# Side-Chain Substitutions in a Minibinder Against Ribonuclease H

The target is ribonuclease H from *Clostridioides difficile*.

Target sequence: MNLIFNKSIKVKELNEKQEVVFYVDSFFDHMTKNIGYGLLLVINNRVIIKDLGLACMHSVNFSKNILGEIMGVIKATNIAFVNSYKEITIIHNSLGIEKWITNEWSIKDQVVMEYKKIIKNRTQYMKINFKIINTNANAYRKKRYGDGHLKLIYEFRSLAKFASKTIRI

Starting binder sequence: MKDFFERADKLMPKFPSRKKSATDDQKQEFVRTIDVLITSYFFNKDSPDKLPEFMRAFLEKLE

Backbone model:
């Protein structure tokens, strides 16, 4: 079962000066062994897209939680591409999401090598800024998005968890 | 399954909206196509014989 959420929400065309922000999160469910991800597109403090999906089913490796964030980041760049966004910001939870791209961390995993290859390809179409969620995530979200969006951001973290619990048919 | 990422990258230049107006449906279909290709890579890596039927059918339409 693919959960398609808010398909009718139109993605607005932007000029290059508007801030385009994606929030990406993932969740590994110990019972299903699925890794889900959630994605939120915010422009001018308004939620434009809410999305979720499965990154992996029946994972035998718990350390693969990063896989959900990788899938979410890739999907964010796909959305940005079709909408011709020239500059985006991706808010994420894992140091590796950026450090593998910048070569600050060495790459030993094939999935991470493919992630880097894909993201490098996307940079020919857009500028990508990575920003990690700090340890005081609620304060950061309030400062950036205001109190009204904090509830929605927590809802998308819950969507990653929901996706990971879904048994596919 | 080895070339799913390469297939996705080959589709990027073919998307007509880079210089032209695309409908919301065309944008959603392109994003879905790329999602299926990338997700199929992960499903094949961890469960190579368990690619979900909707993904298999969708990939066949791309050919």
């Amino acid at each position: 079962m693919n959960l398609i959420f808010n398909k009718s929400i139109k993605v607005k065309e932007l000029n290059e000066k508007q801030e385009v922000v994606f929030y990406v999160d993932s969740f590994f469910d110990h019972m299903t062994k699925n890794i889900g991800y959630g994605l939120l597109l915010v422009i001018n403090n308004r939620v434009i897209i809410k999305d979720l999906g499965l990154a992996c089913m029946h994972s035998v490796n718990f350390s693969k939680n990063i896989l959900g964030e990788i899938m979410g980041v890739i999907k964010a760049t796909n959305i940005a591409f079709v909408n011709s966004y020239k500059e985006i910001t991706i808010i994420h939870n894992s140091l590796g999401i950026e450090k593998w791209i910048t070569n600050e961390w060495s790459i030993k995993d094939q999935v991470v090598m493919e992630y880097k290859k894909i993201i490098k390809n996307r940079t020919q179409y857009m500028k990508i800024n990575f920003k990690i969620i700090n340890t005081n995530a609620n304060a950061y979200r309030k400062k950036r998005y205001g109190d009204g969006h904090l509830k929605l951001i927590y809802e998308f973290r819950s969507l990653a968890k929901f996706a990971s619990k879904t048994i596919r048919i | 399954m080895k070339d799913f990422f390469e297939r996705a990258d080959k589709l990027m230049p073919k998307f007509p909206s880079r210089k032209k107006s695309a409908t919301d449906d065309q944008k959603q279909e392109f994003v879905r196509t790329i999602d299926v290709l990338i997700t199929s890579y992960f499903f094949n890596k961890d469960s190579p014989d368990k690619l979900p039927e909707f993904m298999r059918a969708f990939l066949e339409k791309l050919e």

All structures and binding effects described here are computed predictions, and none has been measured.

## Step 1: V31L

Val31, in the binder's second helix, rests against Lys75, Asn78, Ile79 and Val82 on a target helix. With leucine in its place, the design scores above the starting sequence and becomes the parent, the design on which further substitutions are made.

Leu31 gives up the target's Lys75 but keeps the other contacts and reaches its Ile9. Elsewhere, binder Phe5 and Tyr41 gain contacts with target Ile74 and Val111, respectively, and binder Asp9 forms a hydrogen bond to target Asn121, while binder Ile38 loses target Met71. Leucine probably fills this largely nonpolar patch better than the shorter valine, and it is also more at home in a helix.

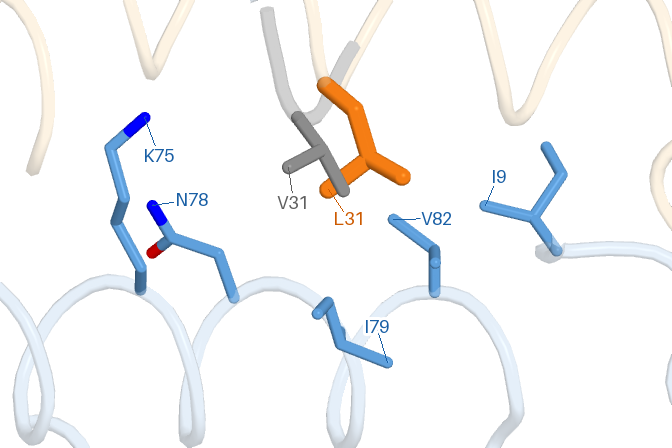
V31L beside target Ile9, Lys75, Asn78, Ile79 and Val82, with the old side chain in gray, the new one in orange and target residues in blue. Here and below, any dashes link polar atoms that lie close in one sampled model; some don't hold up in repeat predictions, and the text doesn't count them.

## Step 2: L31Y

Tyrosine now replaces the binder's Leu31, which touches target Ile9, Asn78, Ile79 and Val82. The variant scores far below the parent, and no reliable binding arrangement is predicted. The site appears to have room for a modest aliphatic extension, but not for a rigid ring with a polar tip. Leu31 stays.

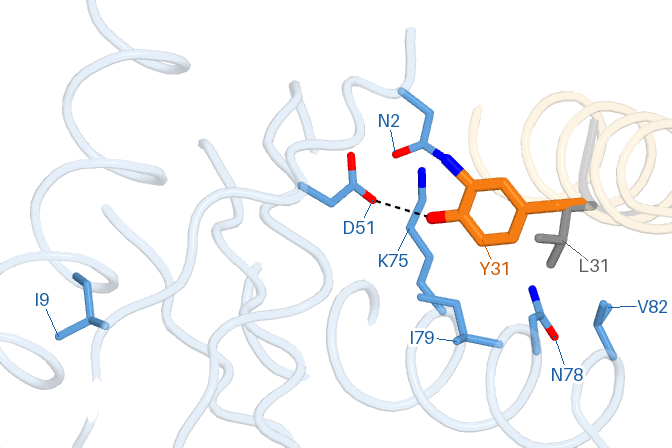
L31Y among target residues including Ile9, Asn78, Ile79 and Val82.

## Step 3: K50E

This substitution reverses the charge of Lys50, a binder loop residue with no consistent target contact. It is computed to be unfavorable and is dropped.

Glu50 only grazes the target's Met57 and His58. Binder Phe5, Asp24 and Phe43 lose their respective contacts with target Ile74, Lys10 and Ala55, and binder Asp35 comes close to the similarly charged target Asp51. These scattered changes may account for the decline better than anything at position 50 itself.

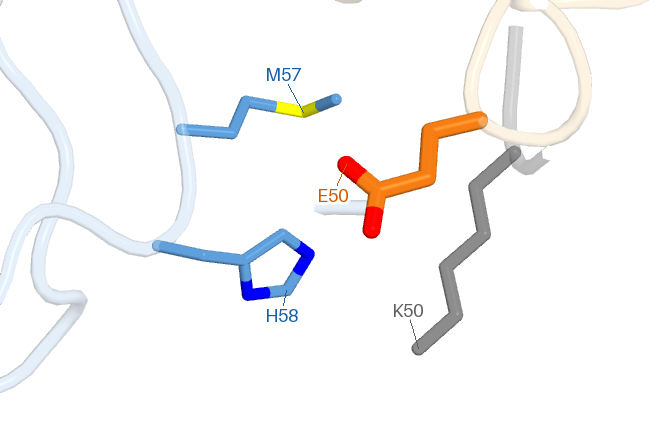
K50E near target Met57 and His58.

## Step 4: K19Y

Lys19, in the binder's first helix, has no steady partner on the target. Changing it to tyrosine is computed to be strongly unfavorable, and the binder can no longer be placed with confidence. The parent's contacts do not explain this, although a bulky ring may fit poorly where a flexible chain can bend aside. The lysine is retained.

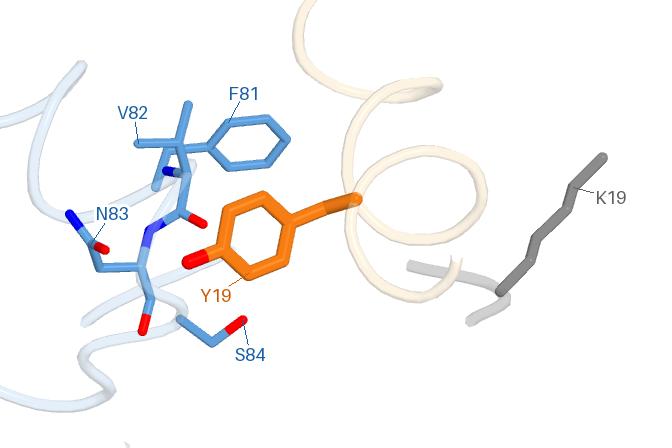
K19Y laid onto the parent's pose, near target Phe81, Val82, Asn83 and Ser84.

## Step 5: K27R and F42L

Both substitutions fall in the binder's second helix. Lys27 lies against target Ile9 and Val82, and Phe42 against target Ala55, Ile70, Met71 and Val111. Together they score far below the parent, leaving the complex poorly defined, and neither is kept. Arginine preserves the charge, whereas leucine removes an aromatic ring from a hydrophobic patch. That makes F42L the likelier cause, though this step cannot separate the two.

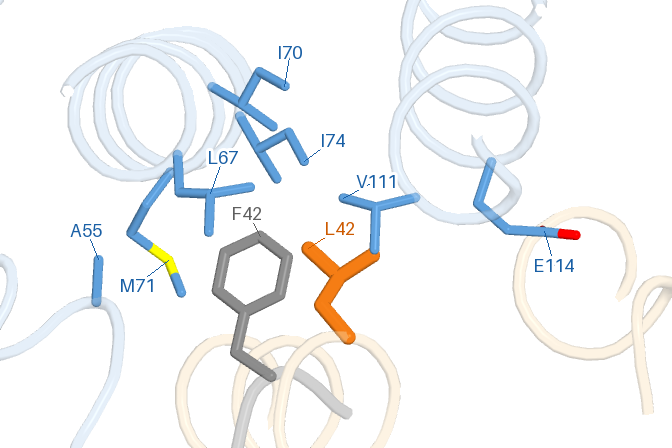
F42L with surrounding target residues, including Ala55, Ile70, Met71 and Val111.

## Step 6: S17A

Alanine replaces Ser17 in the binder's first helix, where the serine brushes target Phe81, Val82 and Ser84. The variant scores far below the parent, without a dependable binding mode, and is set aside. Such light contacts do not account for so large an effect. The serine hydroxyl might help to shape the binder locally.

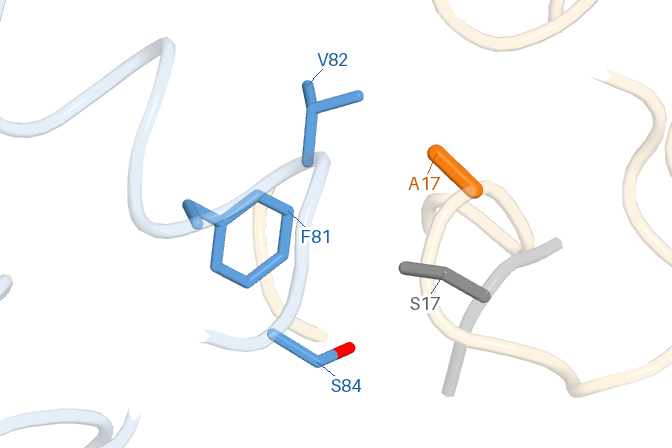
S17A near target Phe81, Val82 and Ser84.

## Step 7: F42D

The binder's Phe42, in contact with target Ala55, Ile70, Met71 and Val111, becomes aspartate. The change is computed to be highly unfavorable, with no trustworthy model of the complex. Burying a carboxylate among nonpolar side chains means stripping away its water without supplying a partner for its charge. This cost, together with the lost ring, probably explains the result. The parent is unchanged.

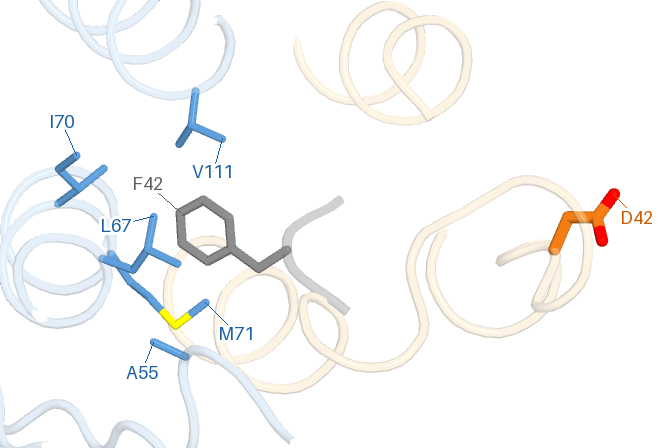
F42D laid onto the parent's pose, among target Ala55, Leu67, Ile70, Met71 and Val111.

## Step 8: P16H and K19Y

Neither Pro16 nor Lys19, neighbors on the binder's first helix, makes a persistent target contact. Replacing them with histidine and tyrosine gives a design that scores far below the parent and has no well-supported position on the target. The pair is discarded. Because K19Y alone has the same effect in step 4, the result says little about histidine at position 16.

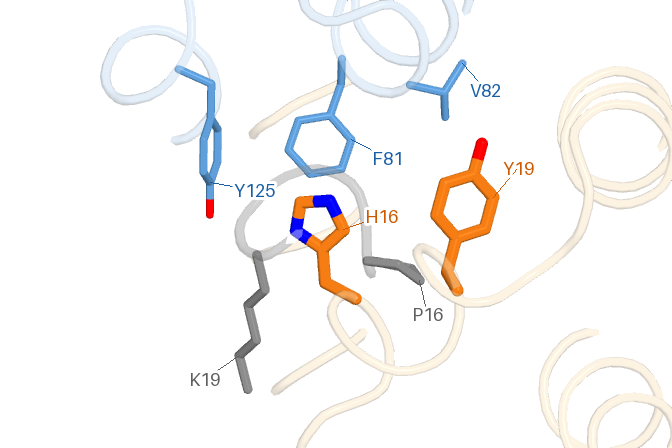
P16H and K19Y laid onto the parent's pose, near target Phe81, Val82 and Tyr125.

## Step 9: R18K and F30M

Arg18, in the binder's first helix, leans on target Phe81 and Tyr125, while Phe30, in its second, meets target Phe81 and Val82. The double substitution is computed to be very unfavorable and is not adopted.

No credible complex emerges. Lysine keeps the charge and methionine keeps the hydrophobicity, but each replaces a flat group with a flexible chain. Either could fit less well against the target's Phe81 ring.

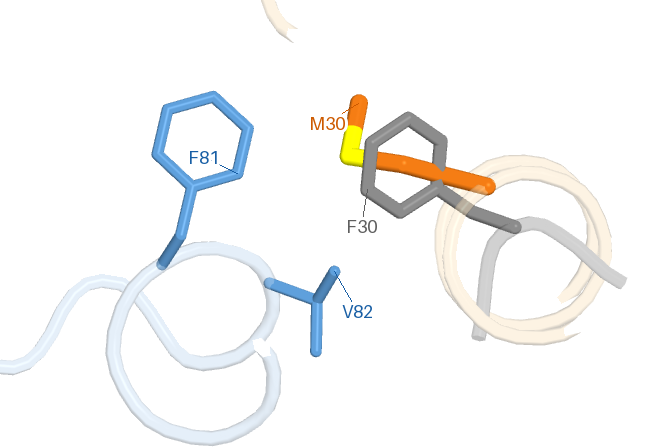
F30M beside target Phe81 and Val82.

## Step 10: M12F and F43R

In the first helix, binder Met12 contacts target Phe81, Arg122 and Tyr125. In the second, binder Phe43 covers Leu54, Ala55 and Met57 of a target strand, along with the target's Ile169. With phenylalanine at 12 and arginine at 43, the design scores far below the parent, and its placement is uncertain.

A ring might crowd the methionine site, and a charge seems ill suited to the nonpolar surface under position 43. Their separate effects are unknown, and both substitutions are dropped.

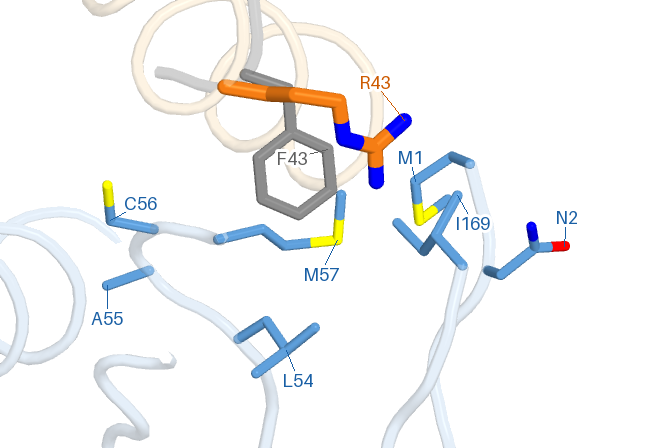
F43R near target residues including Leu54, Ala55, Met57 and Ile169.

## Step 11: F30W and F42L

Here one binder side chain grows and another shrinks. Phe30 touches target Phe81 and Val82, and Phe42 touches target Ala55, Ile70, Met71 and Val111. The combination is computed to be strongly unfavorable, yielding no reliable pose, so the parent stands. Tryptophan could be too large for its site, but F42L is shared with step 5 and may be sufficient to explain both results.

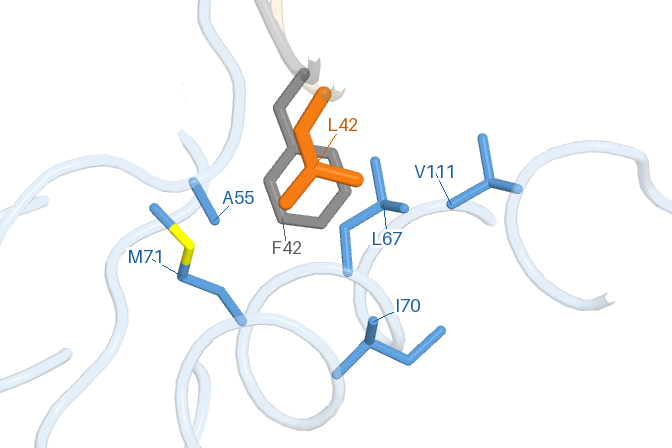
F42L amid target Ala55, Leu67, Ile70, Met71 and Val111.

## Step 12: F5W and F54R

Phe5, in the binder's first helix, sits against target Ile74, Glu114 and Ile118. Phe54, in its third helix, only skims target Met1. The variant carrying tryptophan and arginine at these positions scores below the parent and is not kept.

Trp5 retains only the Ile118 contact, and Arg54 finds no steady partner, although binder Ile38 regains target Met71. The larger ring may seat less well between the target helices, or losing Phe54 may disturb the binder's own packing.

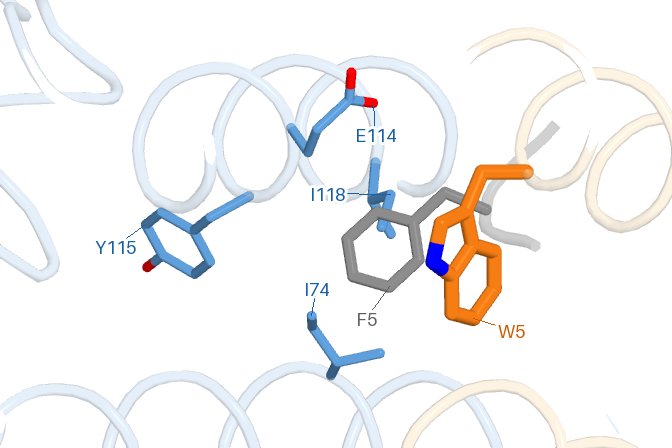
F5W beside target Ile74, Glu114, Tyr115 and Ile118.

## Step 13: P52M

Pro52 lies in a binder loop and touches the target's Ile169. Methionine here is computed to be very unfavorable, leaving the binding mode unresolved, and the proline is retained. Since methionine could also supply a nonpolar contact, the more important loss may be the restraint that proline places on the backbone.

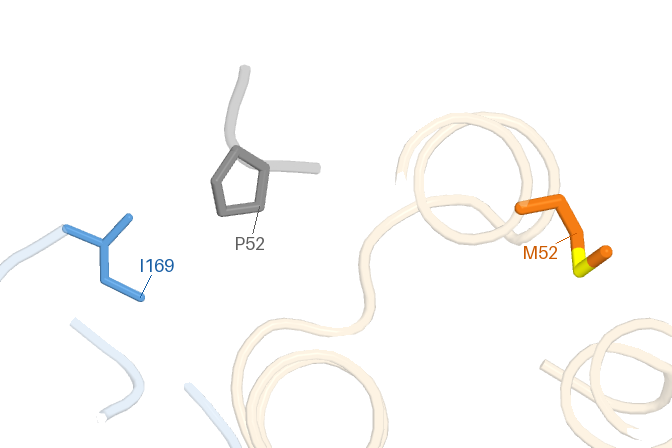
P52M laid onto the parent's pose, next to target Ile169.

## Step 14: P52K

Lysine is tried at the same binder proline, next to target Ile169. This variant also scores far below the parent, cannot be positioned reliably, and is discarded. The similar results for a charged and a nonpolar replacement suggest that the loop depends on proline's geometry.

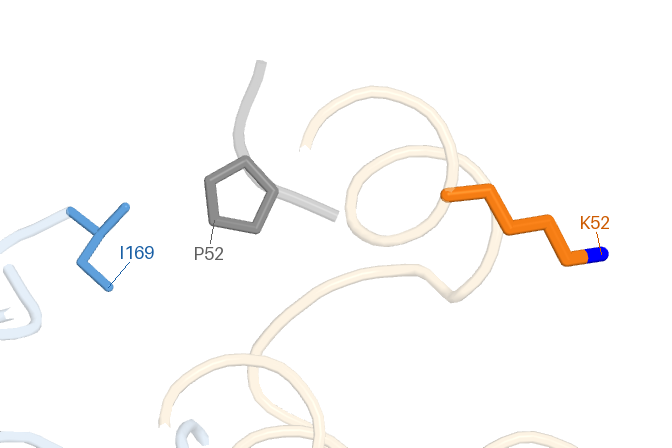
P52K laid onto the parent's pose, next to target Ile169.

## Step 15: P16H

Histidine alone now replaces Pro16, which sits in the binder's first helix without a consistent target contact. The substitution is computed to be favorable, and this design becomes the parent.

His16 lies against target Phe81 and Tyr125, contacts that binder Arg18 gives up. Binder Lys19 now forms hydrogen bonds to the backbone of target Phe81 and to target Ser84. Binder Thr39 gains target Met71, while binder Phe15 loses target Val82.

The imidazole ring plausibly suits its aromatic neighbors, and removing proline may let the helix adjust so that Lys19 reaches its partners. The result also points to K19Y as the liability in step 8.

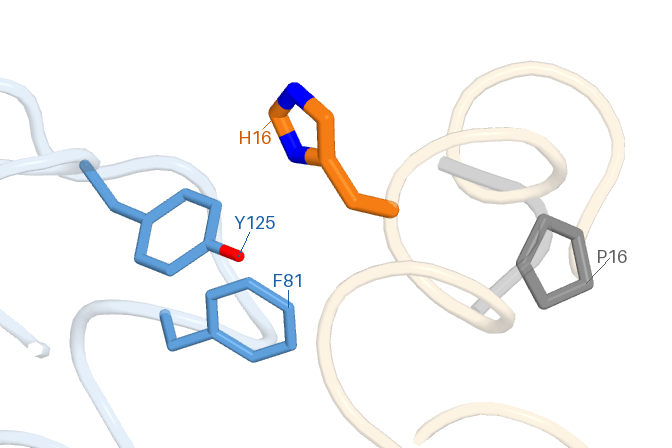
P16H with target Phe81 and Tyr125, the previous binder laid onto the new pose.

## Step 16: N44K

Asn44, in the binder's second helix, has no lasting contact with the target. With lysine there, the design scores below the parent, so the asparagine stays. Lys44 makes no steady contact either, and the interface offers no explanation for the difference.

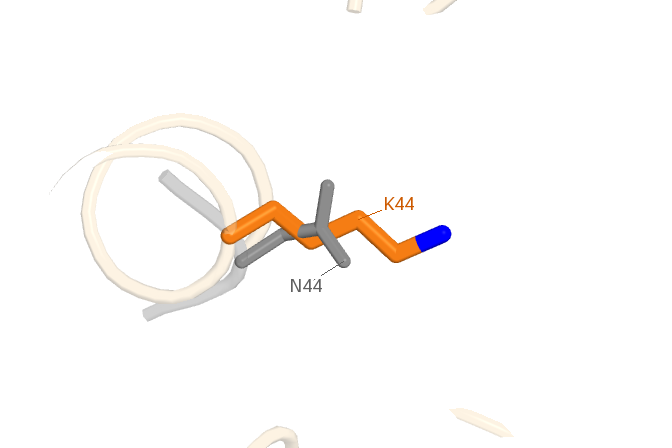
N44K, with no target residue close enough to be drawn.

## Step 17: F42L

In the current parent, binder Phe42 rests on target Ile70 and Met71. Leucine, now introduced by itself, scores far below phenylalanine and is rejected.

The binder shifts, and Leu42 makes only glancing contact with target Ile74, Val111 and Glu114. Binder Phe43 moves from target Met57 to Met71, and binder Lys45 and Pro52 lose target Val111 and Ile169, respectively. A salt bridge gained between binder Asp35 and target Lys75 does not compensate. Taken with the aspartate result, this suggests that the site needs the size and shape of the ring as well as its nonpolar character.

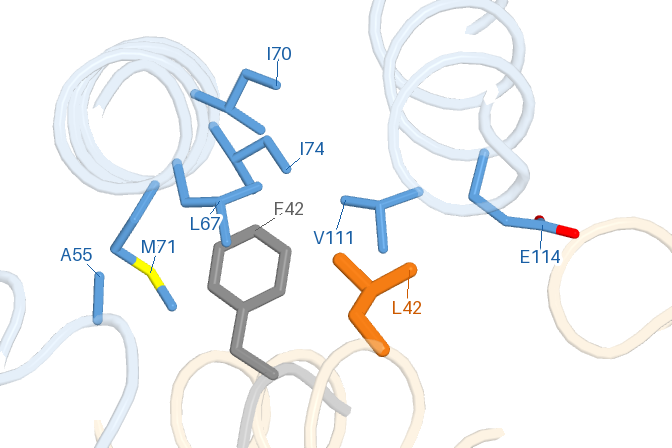
F42L among target residues including Ile70, Met71, Ile74, Val111 and Glu114.

## Step 18: K19Y and F42L

Binder Lys19 now touches target Val82 and hydrogen-bonds to the target's Phe81 backbone and Ser84, while binder Phe42 contacts target Ile70 and Met71. Substituting both is computed to be highly unfavorable, and no convincing complex is obtained. Each substitution has already scored far below its parent alone, and nothing suggests that one offsets the other. Neither is carried forward.

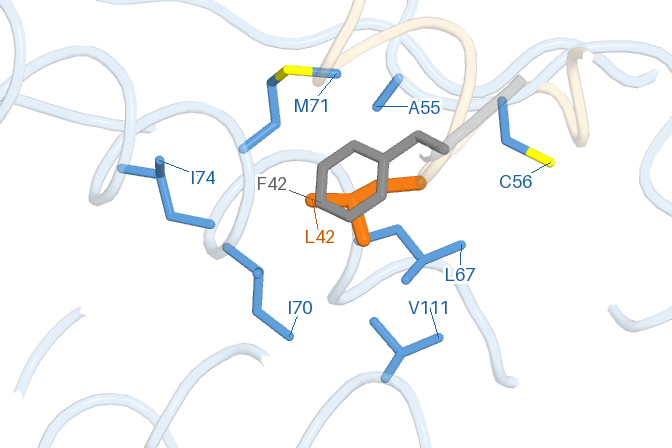
F42L laid onto the parent's pose, near target residues including Leu67, Ile70, Met71 and Val111.

## Step 19: I34L and Y41R

In the binder's second helix, Ile34 touches target Asn78, and Tyr41 lies against target Val111 and Glu114. With leucine and arginine in these positions, the design scores above the parent, and both substitutions are kept.

Leu34 still meets Asn78. Arg41 gives up Val111 but lies along Glu114 and forms a salt bridge with it. The binder also shifts: its Asp9 gains target Ile118, while its Phe30 and Thr39 lose target Val82 and Met71, respectively. The new charge pair is a plausible source of the gain, but leucine's preference for helices could contribute, and neither substitution is tested alone.

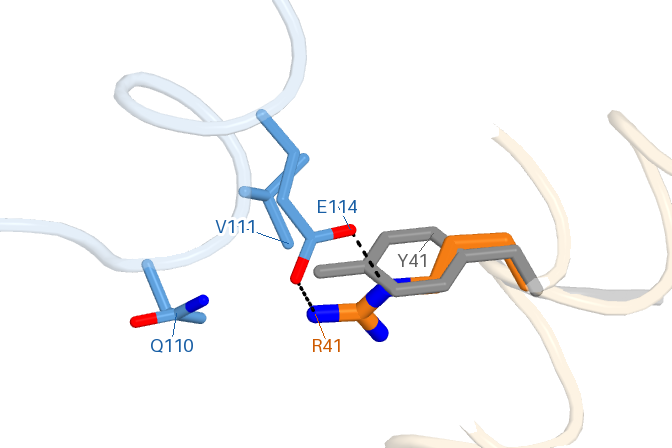
Y41R beside target Gln110, Val111 and Glu114.

## The final design

The best design carries P16H, V31L, I34L and Y41R. It scores far above the starting binder, and its interface is predicted with confidence.

Final binder sequence: MKDFFERADKLMPKFHSRKKSATDDQKQEFLRTLDVLITSRFFNKDSPDKLPEFMRAFLEKLE

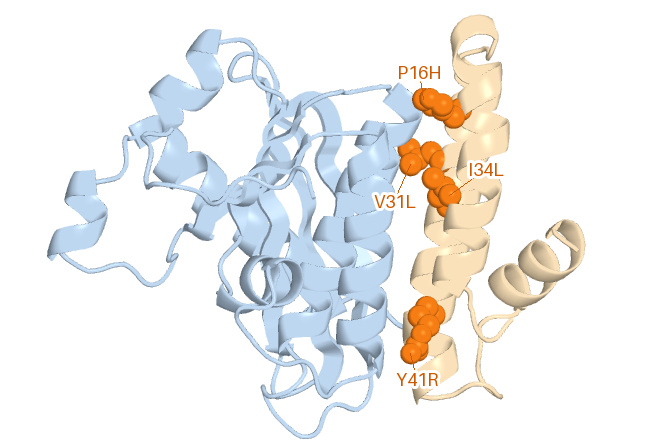
The whole final complex, with the target in pale blue, the binder in pale orange and the side chains that differ from the start as orange spheres.

## What the predictions favor against this target

The predictions favor a largely nonpolar face built from the binder's first two helices. At one end, binder Met12, Phe15, His16 and Phe30 gather around the target's Phe81, with histidine preferred to proline at 16. Nearby, binder position 31 is best served by a medium-sized aliphatic side chain, with leucine above valine and tyrosine far below. In the middle, binder Phe5 and Ile38 meet target Ile74, and binder Leu34 meets target Asn78.

At the other end, phenylalanine is strongly favored at binder position 42, against target Leu67, Ile70 and Met71. Binder Phe43 covers the adjacent target strand, although it is varied only as part of a pair.

Polar side chains complete the modelled interface where they have partners. Binder Asp9 pairs with target Asn121 and Arg122, binder Lys19 with the target's Phe81 backbone and Ser84, binder Asp35 with target Asn78, and binder Arg41 with target Glu114.

The predictions argue against tyrosine at binder positions 19 and 31, leucine or aspartate at 42, and replacing Ser17 or Pro52. They also disfavor K50E and N44K, so a residue with little or no target contact cannot be assumed free to change.